# Editing a nanobody against UPF0102 protein A3E39_00830

The target is UPF0102 protein A3E39_00830 from candidate phyla bacteria, possibly a single domain of it: MTQERRDLGARGEDLAADFFVKRGFRVIAKNWRCRAGEIDLVVLKGVDLRVIEVKTRKSLGAGYPEEAVTNRKLDHMEAVIVDFLEHHPGLPEDVHFDVLAIVIAPTGVPSFRYIPDIE

The starting nanobody, numbered sequentially along its chain, is: QVQLVESGGGLVQAGGSLRLSCAASGSIFRIIRMGWYRQAPGKQREVVATSLGSRNKKYADSVKGRFTISRDNDKNTVDLQMNNLKPEDTADYYCRASVYRVGEGPEPYWGQGTQVTVSS

Structure prediction before any mutation:
Amino acid sequence: MTQERRDLGARGEDLAADFFVKRGFRVIAKNWRCRAGEIDLVVLKGVDLRVIEVKTRKSLGAGYPEEAVTNRKLDHMEAVIVDFLEHHPGLPEDVHFDVLAIVIAPTGVPSFRYIPDIE
Amino acid sequence: QVQLVESGGGLVQAGGSLRLSCAASGSIFRIIRMGWYRQAPGKQREVVATSLGSRNKKYADSVKGRFTISRDNDKNTVDLQMNNLKPEDTADYYCRASVYRVGEGPEPYWGQGTQVTVSS
């Protein structure tokens, strides 16, 4: 994994956090890891708890990154959120899984496509 | 290997009740999502009820208030209590689990199914 990919991913996750804060969510976790894998972002607004897969790409004329999440990836996200909830009692029982796709233009300007409830 | 075995299906009159049970066995580290699906003749398989971990339970609209899902994580079982059964609940019922195996990532497993018939 190159430094450039790590930097792009980190930039994307910061942009995603800001995206949800502007929509009234509080960020509960970023880059949560356990033996089962990793989830990018967990956000909460009232009882609306969401797990966000963040996909980021620089604009090379390709448009938005692949928005689909494989069944295998979804299984991993579910395993991680179950572990997360065991460590955070009192969070809502209903969990939603979403994708936020981000394209960063050569100028550095980001564009967003939000796909809620991907399961 | 992981195996799911359903039991509890049968013939019941409308308004009656049945309790389905599913037991998972084998090389299991953790069961993530566990639940019940059904398939009526000529229709696609549909979700009936699922439980993610021990806390997040979801039900199809057609069964809310009538069906109750419950899990026993110590026994690796999931049950479906079906009350006030209707002829439209007639279907093959399948247990599904997303299972973390020892030494491998999570994978879906299906049971063989159990038939529920609700007569008028």

All structures and binding changes here are computed predictions, not measurements.

## CDR1 and CDR2

True or false: the Arg55Gly mutant is predicted to bind less tightly than the starting design, our baseline.

True, and the baseline stays. In the binder's CDR2, Arg55 hydrogen-bonds to the backbone of the target's Leu85 and Leu91. Glycine has no side chain to reach the target and makes the loop more flexible, either of which may explain why the mutant cannot be placed reliably.

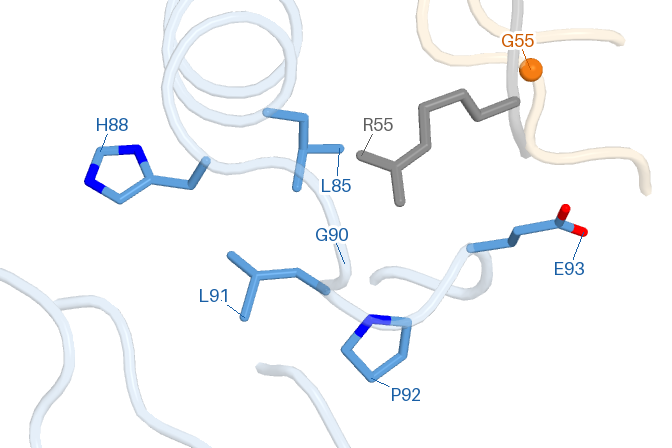
Arg55Gly overlaid on the earlier pose near the target's Leu85, Leu91 and Glu93, with the old side chain gray, the new residue orange and target residues blue. These views use one predicted model apiece and draw its polar contacts as dashes; a bond that most other predictions lack is treated as absent in the text.

Is Arg33Leu predicted to be the better binder?

No, it is predicted to be worse and is dropped. Arg33 in CDR1 forms salt bridges with the target's Glu78 and Glu119. Leucine cannot pair with these acids, which probably leaves their charge unbalanced, and no dependable pose emerges.

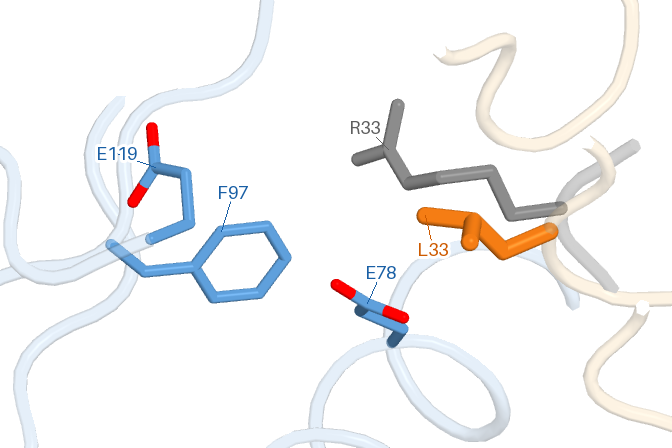
Arg33Leu beside the target's Glu78, Phe97 and Glu119.

Is Leu52Glu/Asn56Thr expected to hold the target as well as the baseline does?

No, its predicted hold is weaker. In CDR2, Leu52 rests against the target's Glu78, Val82 and Phe97, while Asn56 lies against Glu93 and Asp94 and hydrogen-bonds to the Glu93 backbone. The mutant's placement is uncertain. A new acid on a partly hydrophobic, already acidic surface is a plausible cause, though threonine may contribute. Neither edit is kept.

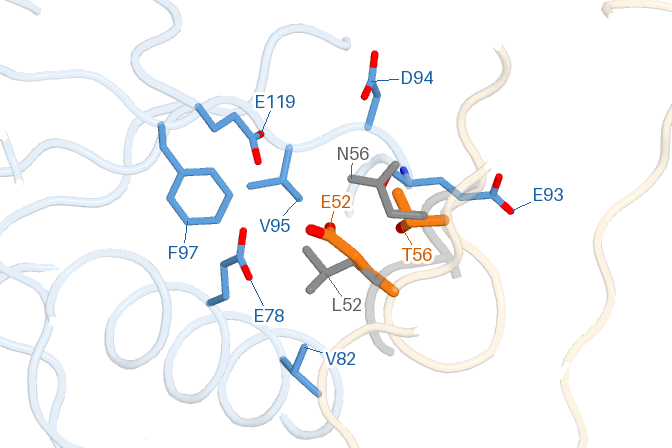
Leu52Glu/Asn56Thr overlaid on the earlier pose, with the target's Glu78, Val82, Glu93, Asp94 and Phe97.

## Contacts across the three CDRs

Is predicted binding impaired by Gly53Leu/Tyr100Phe?

No, it is preserved, and the baseline stays. Gly53 in CDR2 only grazes the target's Val82, whereas leucine packs against Val82 and Glu93. In CDR3, phenylalanine firms up the faint contact of Tyr100 with the target's Arg35 and Ala36. However, the binder's Arg33 loses its bridge to Glu119, which may offset the added packing.

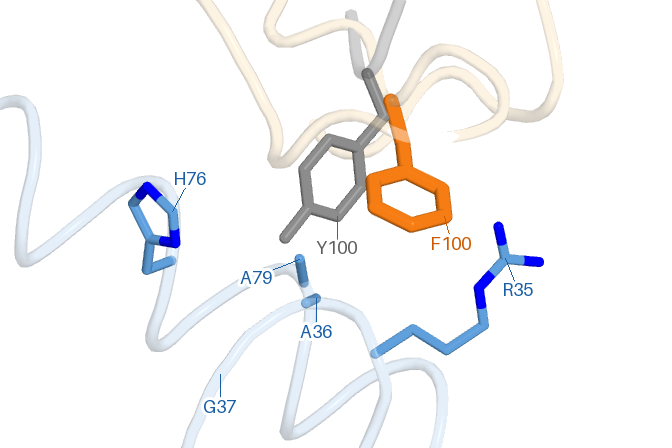
Tyr100Phe with the target's Arg35, Ala36, His76 and Ala79.

True or false: Arg33Lys/Tyr100Ile is predicted to bind less tightly than the baseline.

False; it is predicted to bind more tightly and becomes the baseline. Lys33 stays positive, bridging and lying against the target's Glu78 without the link to Glu119. Ile100 brushes the target's Ala79 instead of Arg35 and Ala36. Elsewhere, the binder's Ile32 gains packing with Val82, Pro106 with Ala79, and Arg96 forms a salt bridge to Asp75, while Asn56 stops packing against Glu93. A closer fit along the target's helix may explain the gain, but neither edit can be credited alone.

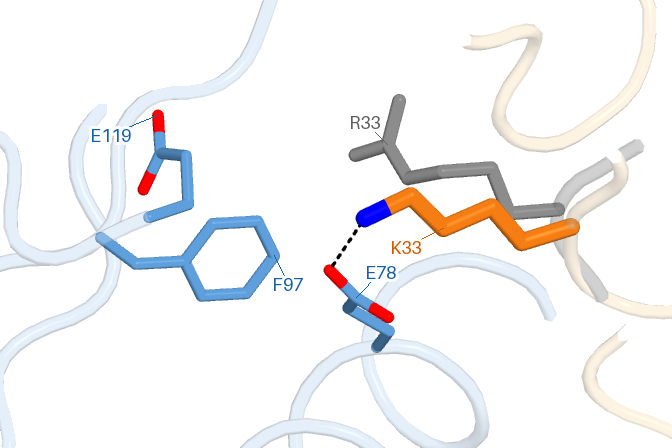
Arg33Lys with the target's Glu78, Phe97 and Glu119.

Is Arg55Asn/Lys58Asn predicted to be the better binder?

No, it is predicted to be comparable and is not adopted. In this baseline Arg55 leans on the target's Glu93, and asparagine keeps that contact while adding a hydrogen bond. Also in CDR2, Lys58 bonds to the target's Val95 backbone and bridges Glu119, whereas Asn58 finds no lasting partner. The gain may balance the loss, or these contacts may matter little.

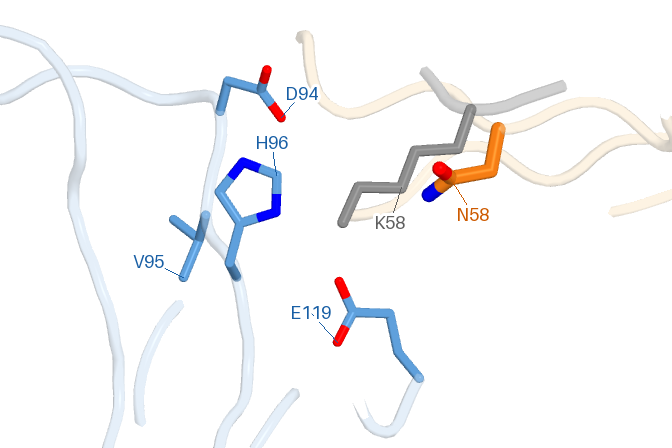
Lys58Asn near the target's Asp94, Val95, His96 and Glu119.

## Facing the target's helical surface

Is Leu52Glu/Gly53Leu expected to hold the target as well as the baseline does?

No, its predicted hold is far weaker, and it is discarded. The baseline has Leu52 against the target's Glu78, Val82 and Phe97, and Gly53 just reaching Val82; the mutant has no trustworthy pose. Since Leu53 was tolerated in an earlier pairing, suspicion falls on Glu52, which would bury a charge beside Glu78.

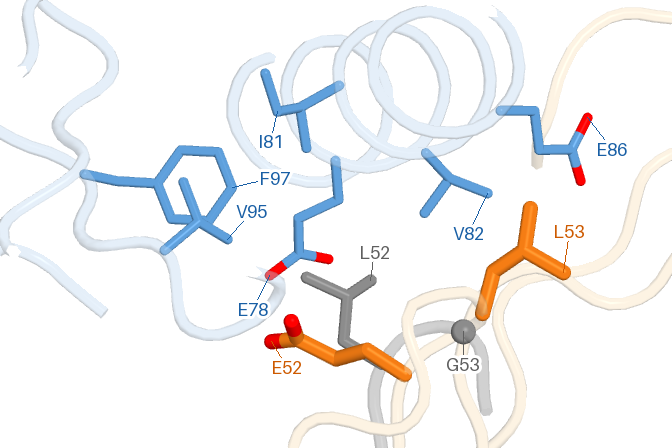
Leu52Glu/Gly53Leu overlaid on the earlier pose, with the target's Glu78, Ile81, Val82 and Phe97.

Is predicted binding impaired by Pro106Thr/Pro108Ile?

Yes, it is impaired, so both CDR3 prolines stay. Pro106 sits against the target's His76 and Ala79, while threonine only skims these and Asp75. Ile108 touches Asp75 more firmly than proline did, but the binder's Ile32 loses its packing with Val82. Looser contact with the helix, or a less rigid loop, could be responsible.

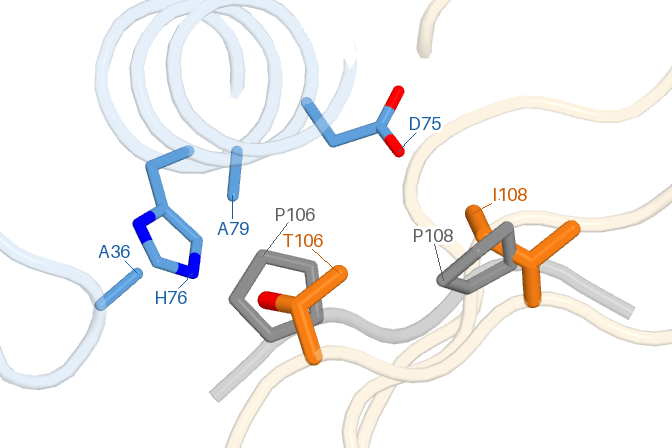
Pro106Thr/Pro108Ile with the target's Asp75, His76 and Ala79.

True or false: Asn56Gly/Ser98Lys is predicted to bind less tightly than the baseline.

False; predicted binding is roughly equal, and the baseline stays. Ser98 in CDR3 hardly reaches the target's Asp75, whereas lysine packs against and bridges both Asp75 and Glu78. Yet the binder's Arg96 loses its Asp75 bridge and Lys33 its packing with Glu78, suggesting competition for the same acids. Gly56 keeps only a faint touch on the target's Glu93, where Asn56 also grazed Asp94 and Val95, and Arg55 regains its bond to the Leu91 backbone.

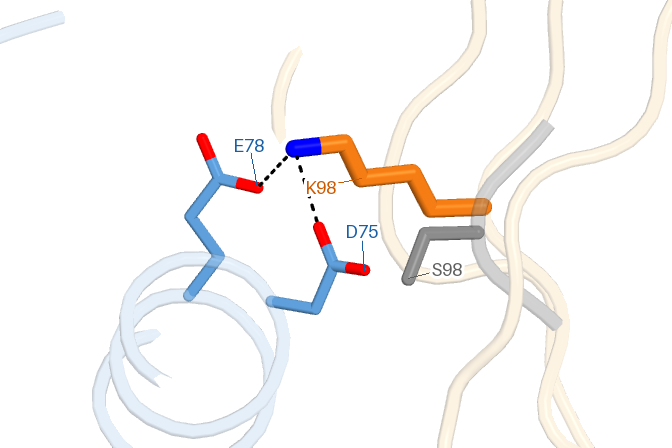
Ser98Lys with the target's Asp75 and Glu78.

Is Leu52His predicted to be the better binder?

No, it is predicted to be far worse and is rejected. This edit isolates position 52: without leucine against the target's Glu78, Val82 and Phe97, the complex cannot be modelled with confidence. Histidine is flat and polar, so, like glutamate, it probably fits poorly where a branched hydrocarbon covers hydrophobic side chains.

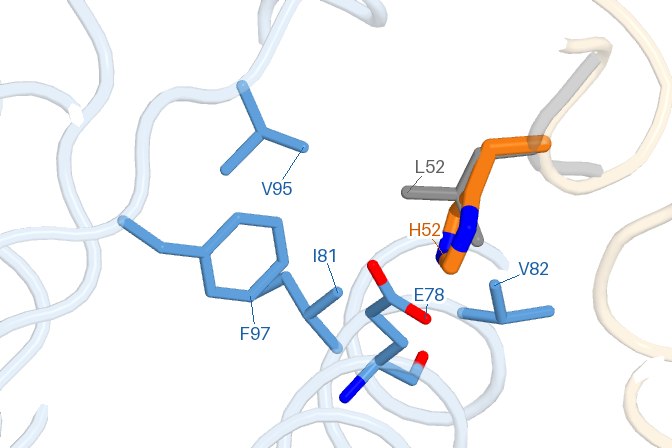
Leu52His overlaid on the earlier pose, with the target's Glu78, Ile81, Val82 and Phe97.

Is Arg30His/Pro106Ser expected to hold the target as well as the baseline does?

No, its predicted hold is much weaker, and neither edit is kept. Arg30 in CDR1 bridges the target's Glu86, and Pro106 covers His76 and Ala79. Histidine is shorter than arginine and mostly uncharged, while serine offers little nonpolar surface. Either change could explain why the mutant has no settled pose.

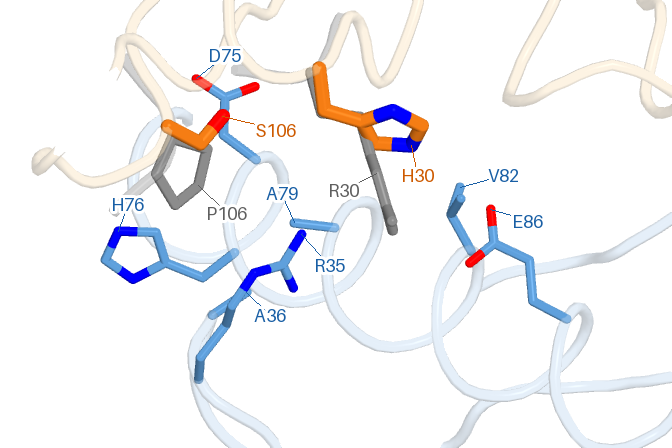
Arg30His/Pro106Ser with the target's His76, Ala79, Val82 and Glu86.

Is predicted binding impaired by Ser98Asp?

Yes, it is impaired, and serine stays. Where Ser98 lightly touched the target's Asp75, aspartate puts a negative charge close to both Asp75 and Glu78. The binder also loses the Arg96 bridge to Asp75 and the packing of Ile32 on Val82 and Pro106 on Ala79. Repulsion is the likely cause, consistent with lysine being tolerated here.

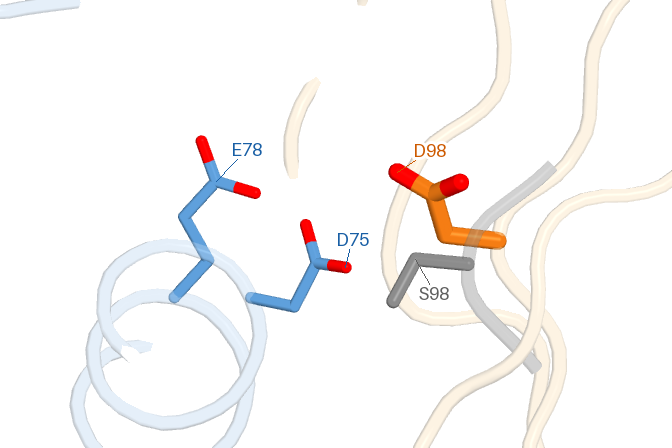
Ser98Asp beside the target's Asp75 and Glu78.

## Along CDR3

True or false: Gly105Lys/Pro106Asp is predicted to bind less tightly than the baseline.

True, so the baseline is unchanged. Gly105 has no persistent contact, while Pro106 packs against the target's His76 and Ala79. The mutant's position on the target is unresolved. Aspartate would bring charge to that packing site, near the target's Asp75, but replacing the glycine might also distort the loop.

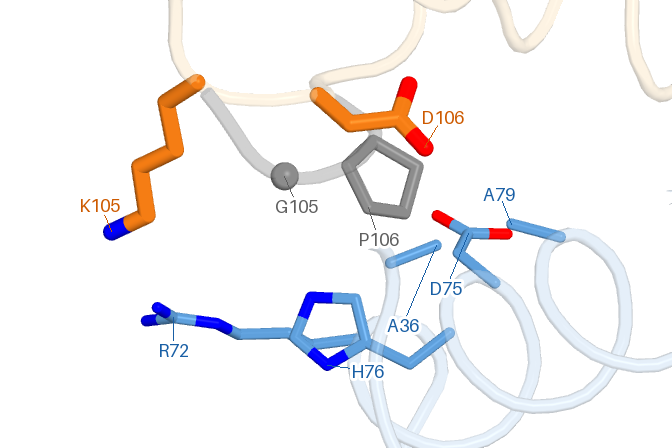
Gly105Lys/Pro106Asp with the target's Arg72, Asp75, His76 and Ala79.

Is Ile100Val/Glu107Lys predicted to be the better binder?

No, predicted binding is comparable, and the edits are set aside. Ile100 and Glu107 only graze the target's Ala79 and Arg72, respectively, and neither replacement keeps a steady contact. The binder's Ile32 also loses packing with Val82. Both edited positions seem marginal in this baseline, which may be why even a charge reversal is tolerated.

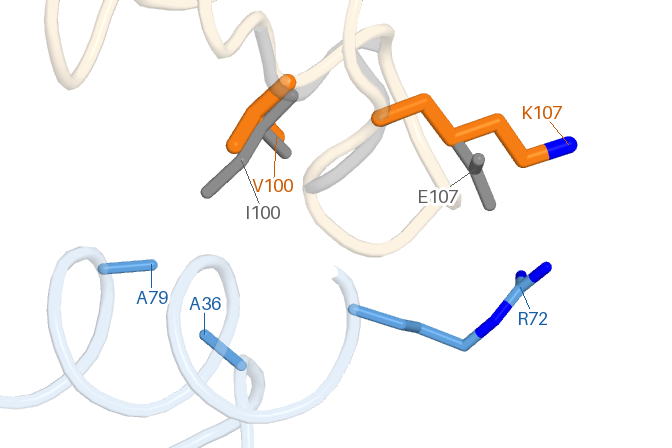
Ile100Val/Glu107Lys near the target's Ala36, Arg72 and Ala79.

Is Ile100Tyr/Pro106Leu expected to hold the target as well as the baseline does?

Yes, it is predicted to hold even better and becomes the baseline. The restored Tyr100 lightly touches the target's Arg35 and Ala36, as well as the Ala79 that isoleucine grazed. Leu106 packs against Asp75 and His76, where proline covered His76 and Ala79, and the binder's Ile32 loses packing with Glu78. Leucine's larger nonpolar surface may suit the helix, but the two edits are not separated.

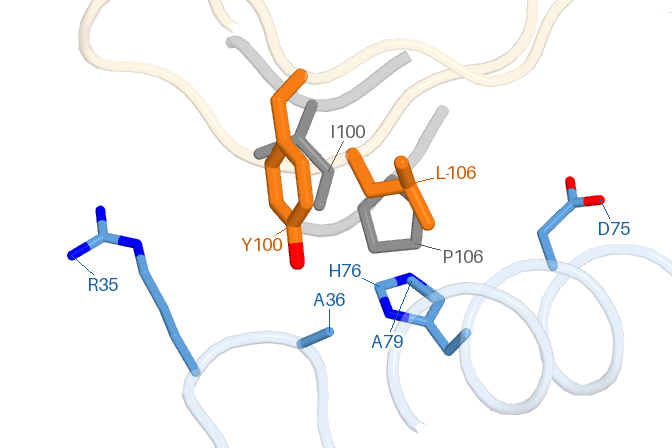
Ile100Tyr/Pro106Leu with the target's Arg35, Ala36, Asp75, His76 and Ala79.

Is predicted binding impaired by Arg96Ser/Tyr100Asn?

Yes, severely, and the mutant is dropped. Ser96 loses arginine's salt bridge to the target's Asp75, and Asn100 loses tyrosine's light contacts with Arg35, Ala36 and Ala79. The binder shifts, and a bridge that its Glu107 makes to the target's Arg72 in this baseline breaks. Earlier mutants tolerated losing either the Arg96 bridge or the contacts at 100, so the combined loss may be what matters.

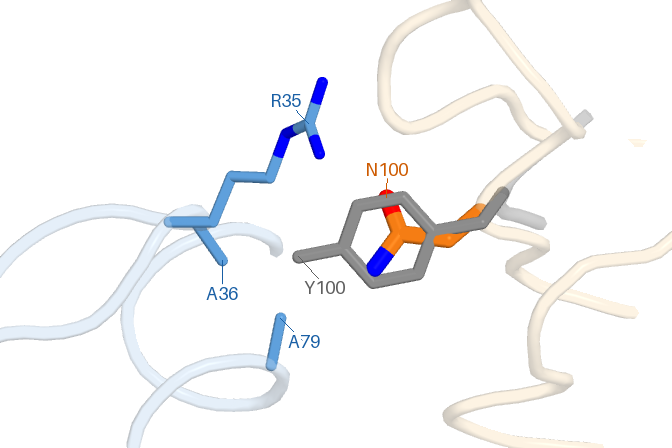
Tyr100Asn near the target's Arg35, Ala36 and Ala79.

## CDR1 and CDR3

True or false: Phe29Glu is predicted to bind less tightly than the baseline.

False; it is predicted to bind more tightly and is the new baseline. Phe29 in CDR1 has no stable partner, whereas glutamate forms a salt bridge with the target's Arg35. The binder's Glu104 also gains a backbone hydrogen bond to Arg35. An acid probably helps here because it faces a positive residue on an otherwise largely acidic site.

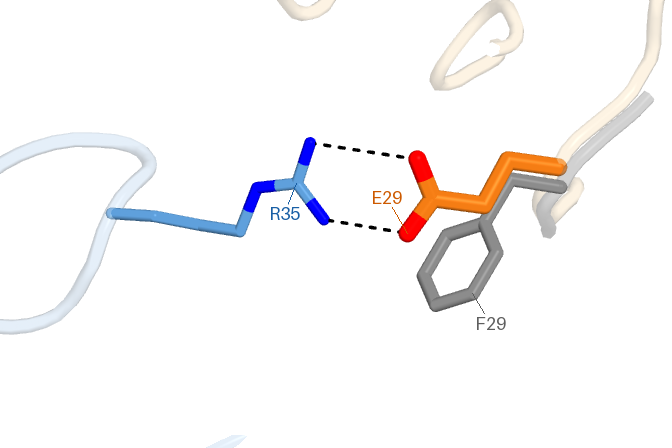
Phe29Glu with the target's Arg35.

Is Lys33His/Leu106Asn predicted to be the better binder?

No, it is predicted to be far worse and is not kept. Lys33 packs against and bridges the target's Glu78, and Leu106 covers Asp75 and His76. Histidine largely gives up the charge, asparagine makes a nonpolar contact polar, and no reliable pose remains. Both changes resemble earlier unfavorable ones, so either could be responsible.

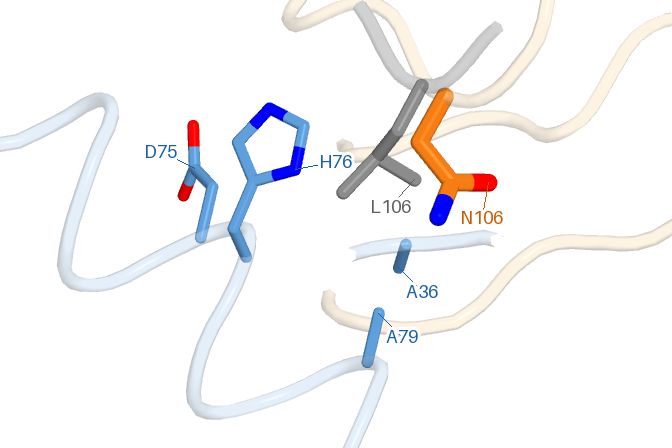
Leu106Asn overlaid on the earlier pose, with the target's Asp75, His76 and Ala79.

## What this target wants

The best design carries Phe29Glu/Arg33Lys/Pro106Leu, with position 100 back at its original tyrosine. It is predicted to bind far better than the start, through a confidently modelled interface.

Its sequence is: QVQLVESGGGLVQAGGSLRLSCAASGSIERIIKMGWYRQAPGKQREVVATSLGSRNKKYADSVKGRFTISRDNDKNTVDLQMNNLKPEDTADYYCRASVYRVGEGLEPYWGQGTQVTVSS

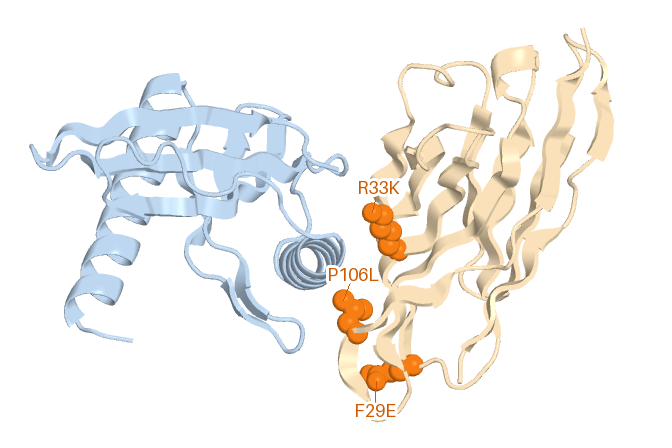
The final complex, with the target pale blue, the binder pale orange and side chains that differ from the start as orange spheres.

The predictions favor two nonpolar anchors on the binder: Leu52 against the target's Glu78, Val82 and Phe97, and Leu106 against Asp75 and His76. Between them, the binder's Ile32 covers Ala79. Every mutant with a polar or charged residue at 52 or 106 is predicted to be worse, although those at 106 all carry a second edit.

Around these anchors, the predictions favor matched charges. The binder's Arg30, Lys33 and Arg96 meet the target's Glu86, Glu78 and Asp75, while its Glu29 meets Arg35. Its Lys58 and Glu107 also bridge to the target's Glu119 and Arg72, but appear more replaceable. Position 55 seems to need a polar side chain that reaches the target loop around Leu91 and Glu93, and position 100 accepts aromatic or aliphatic residues.

The changes to avoid, on these predictions, are an acid at 98, loss of the positive charge at 33, glycine at 55, and removing the contacts at 96 and 100 together. Extra contacts bring no clear predicted gain when they displace existing ones.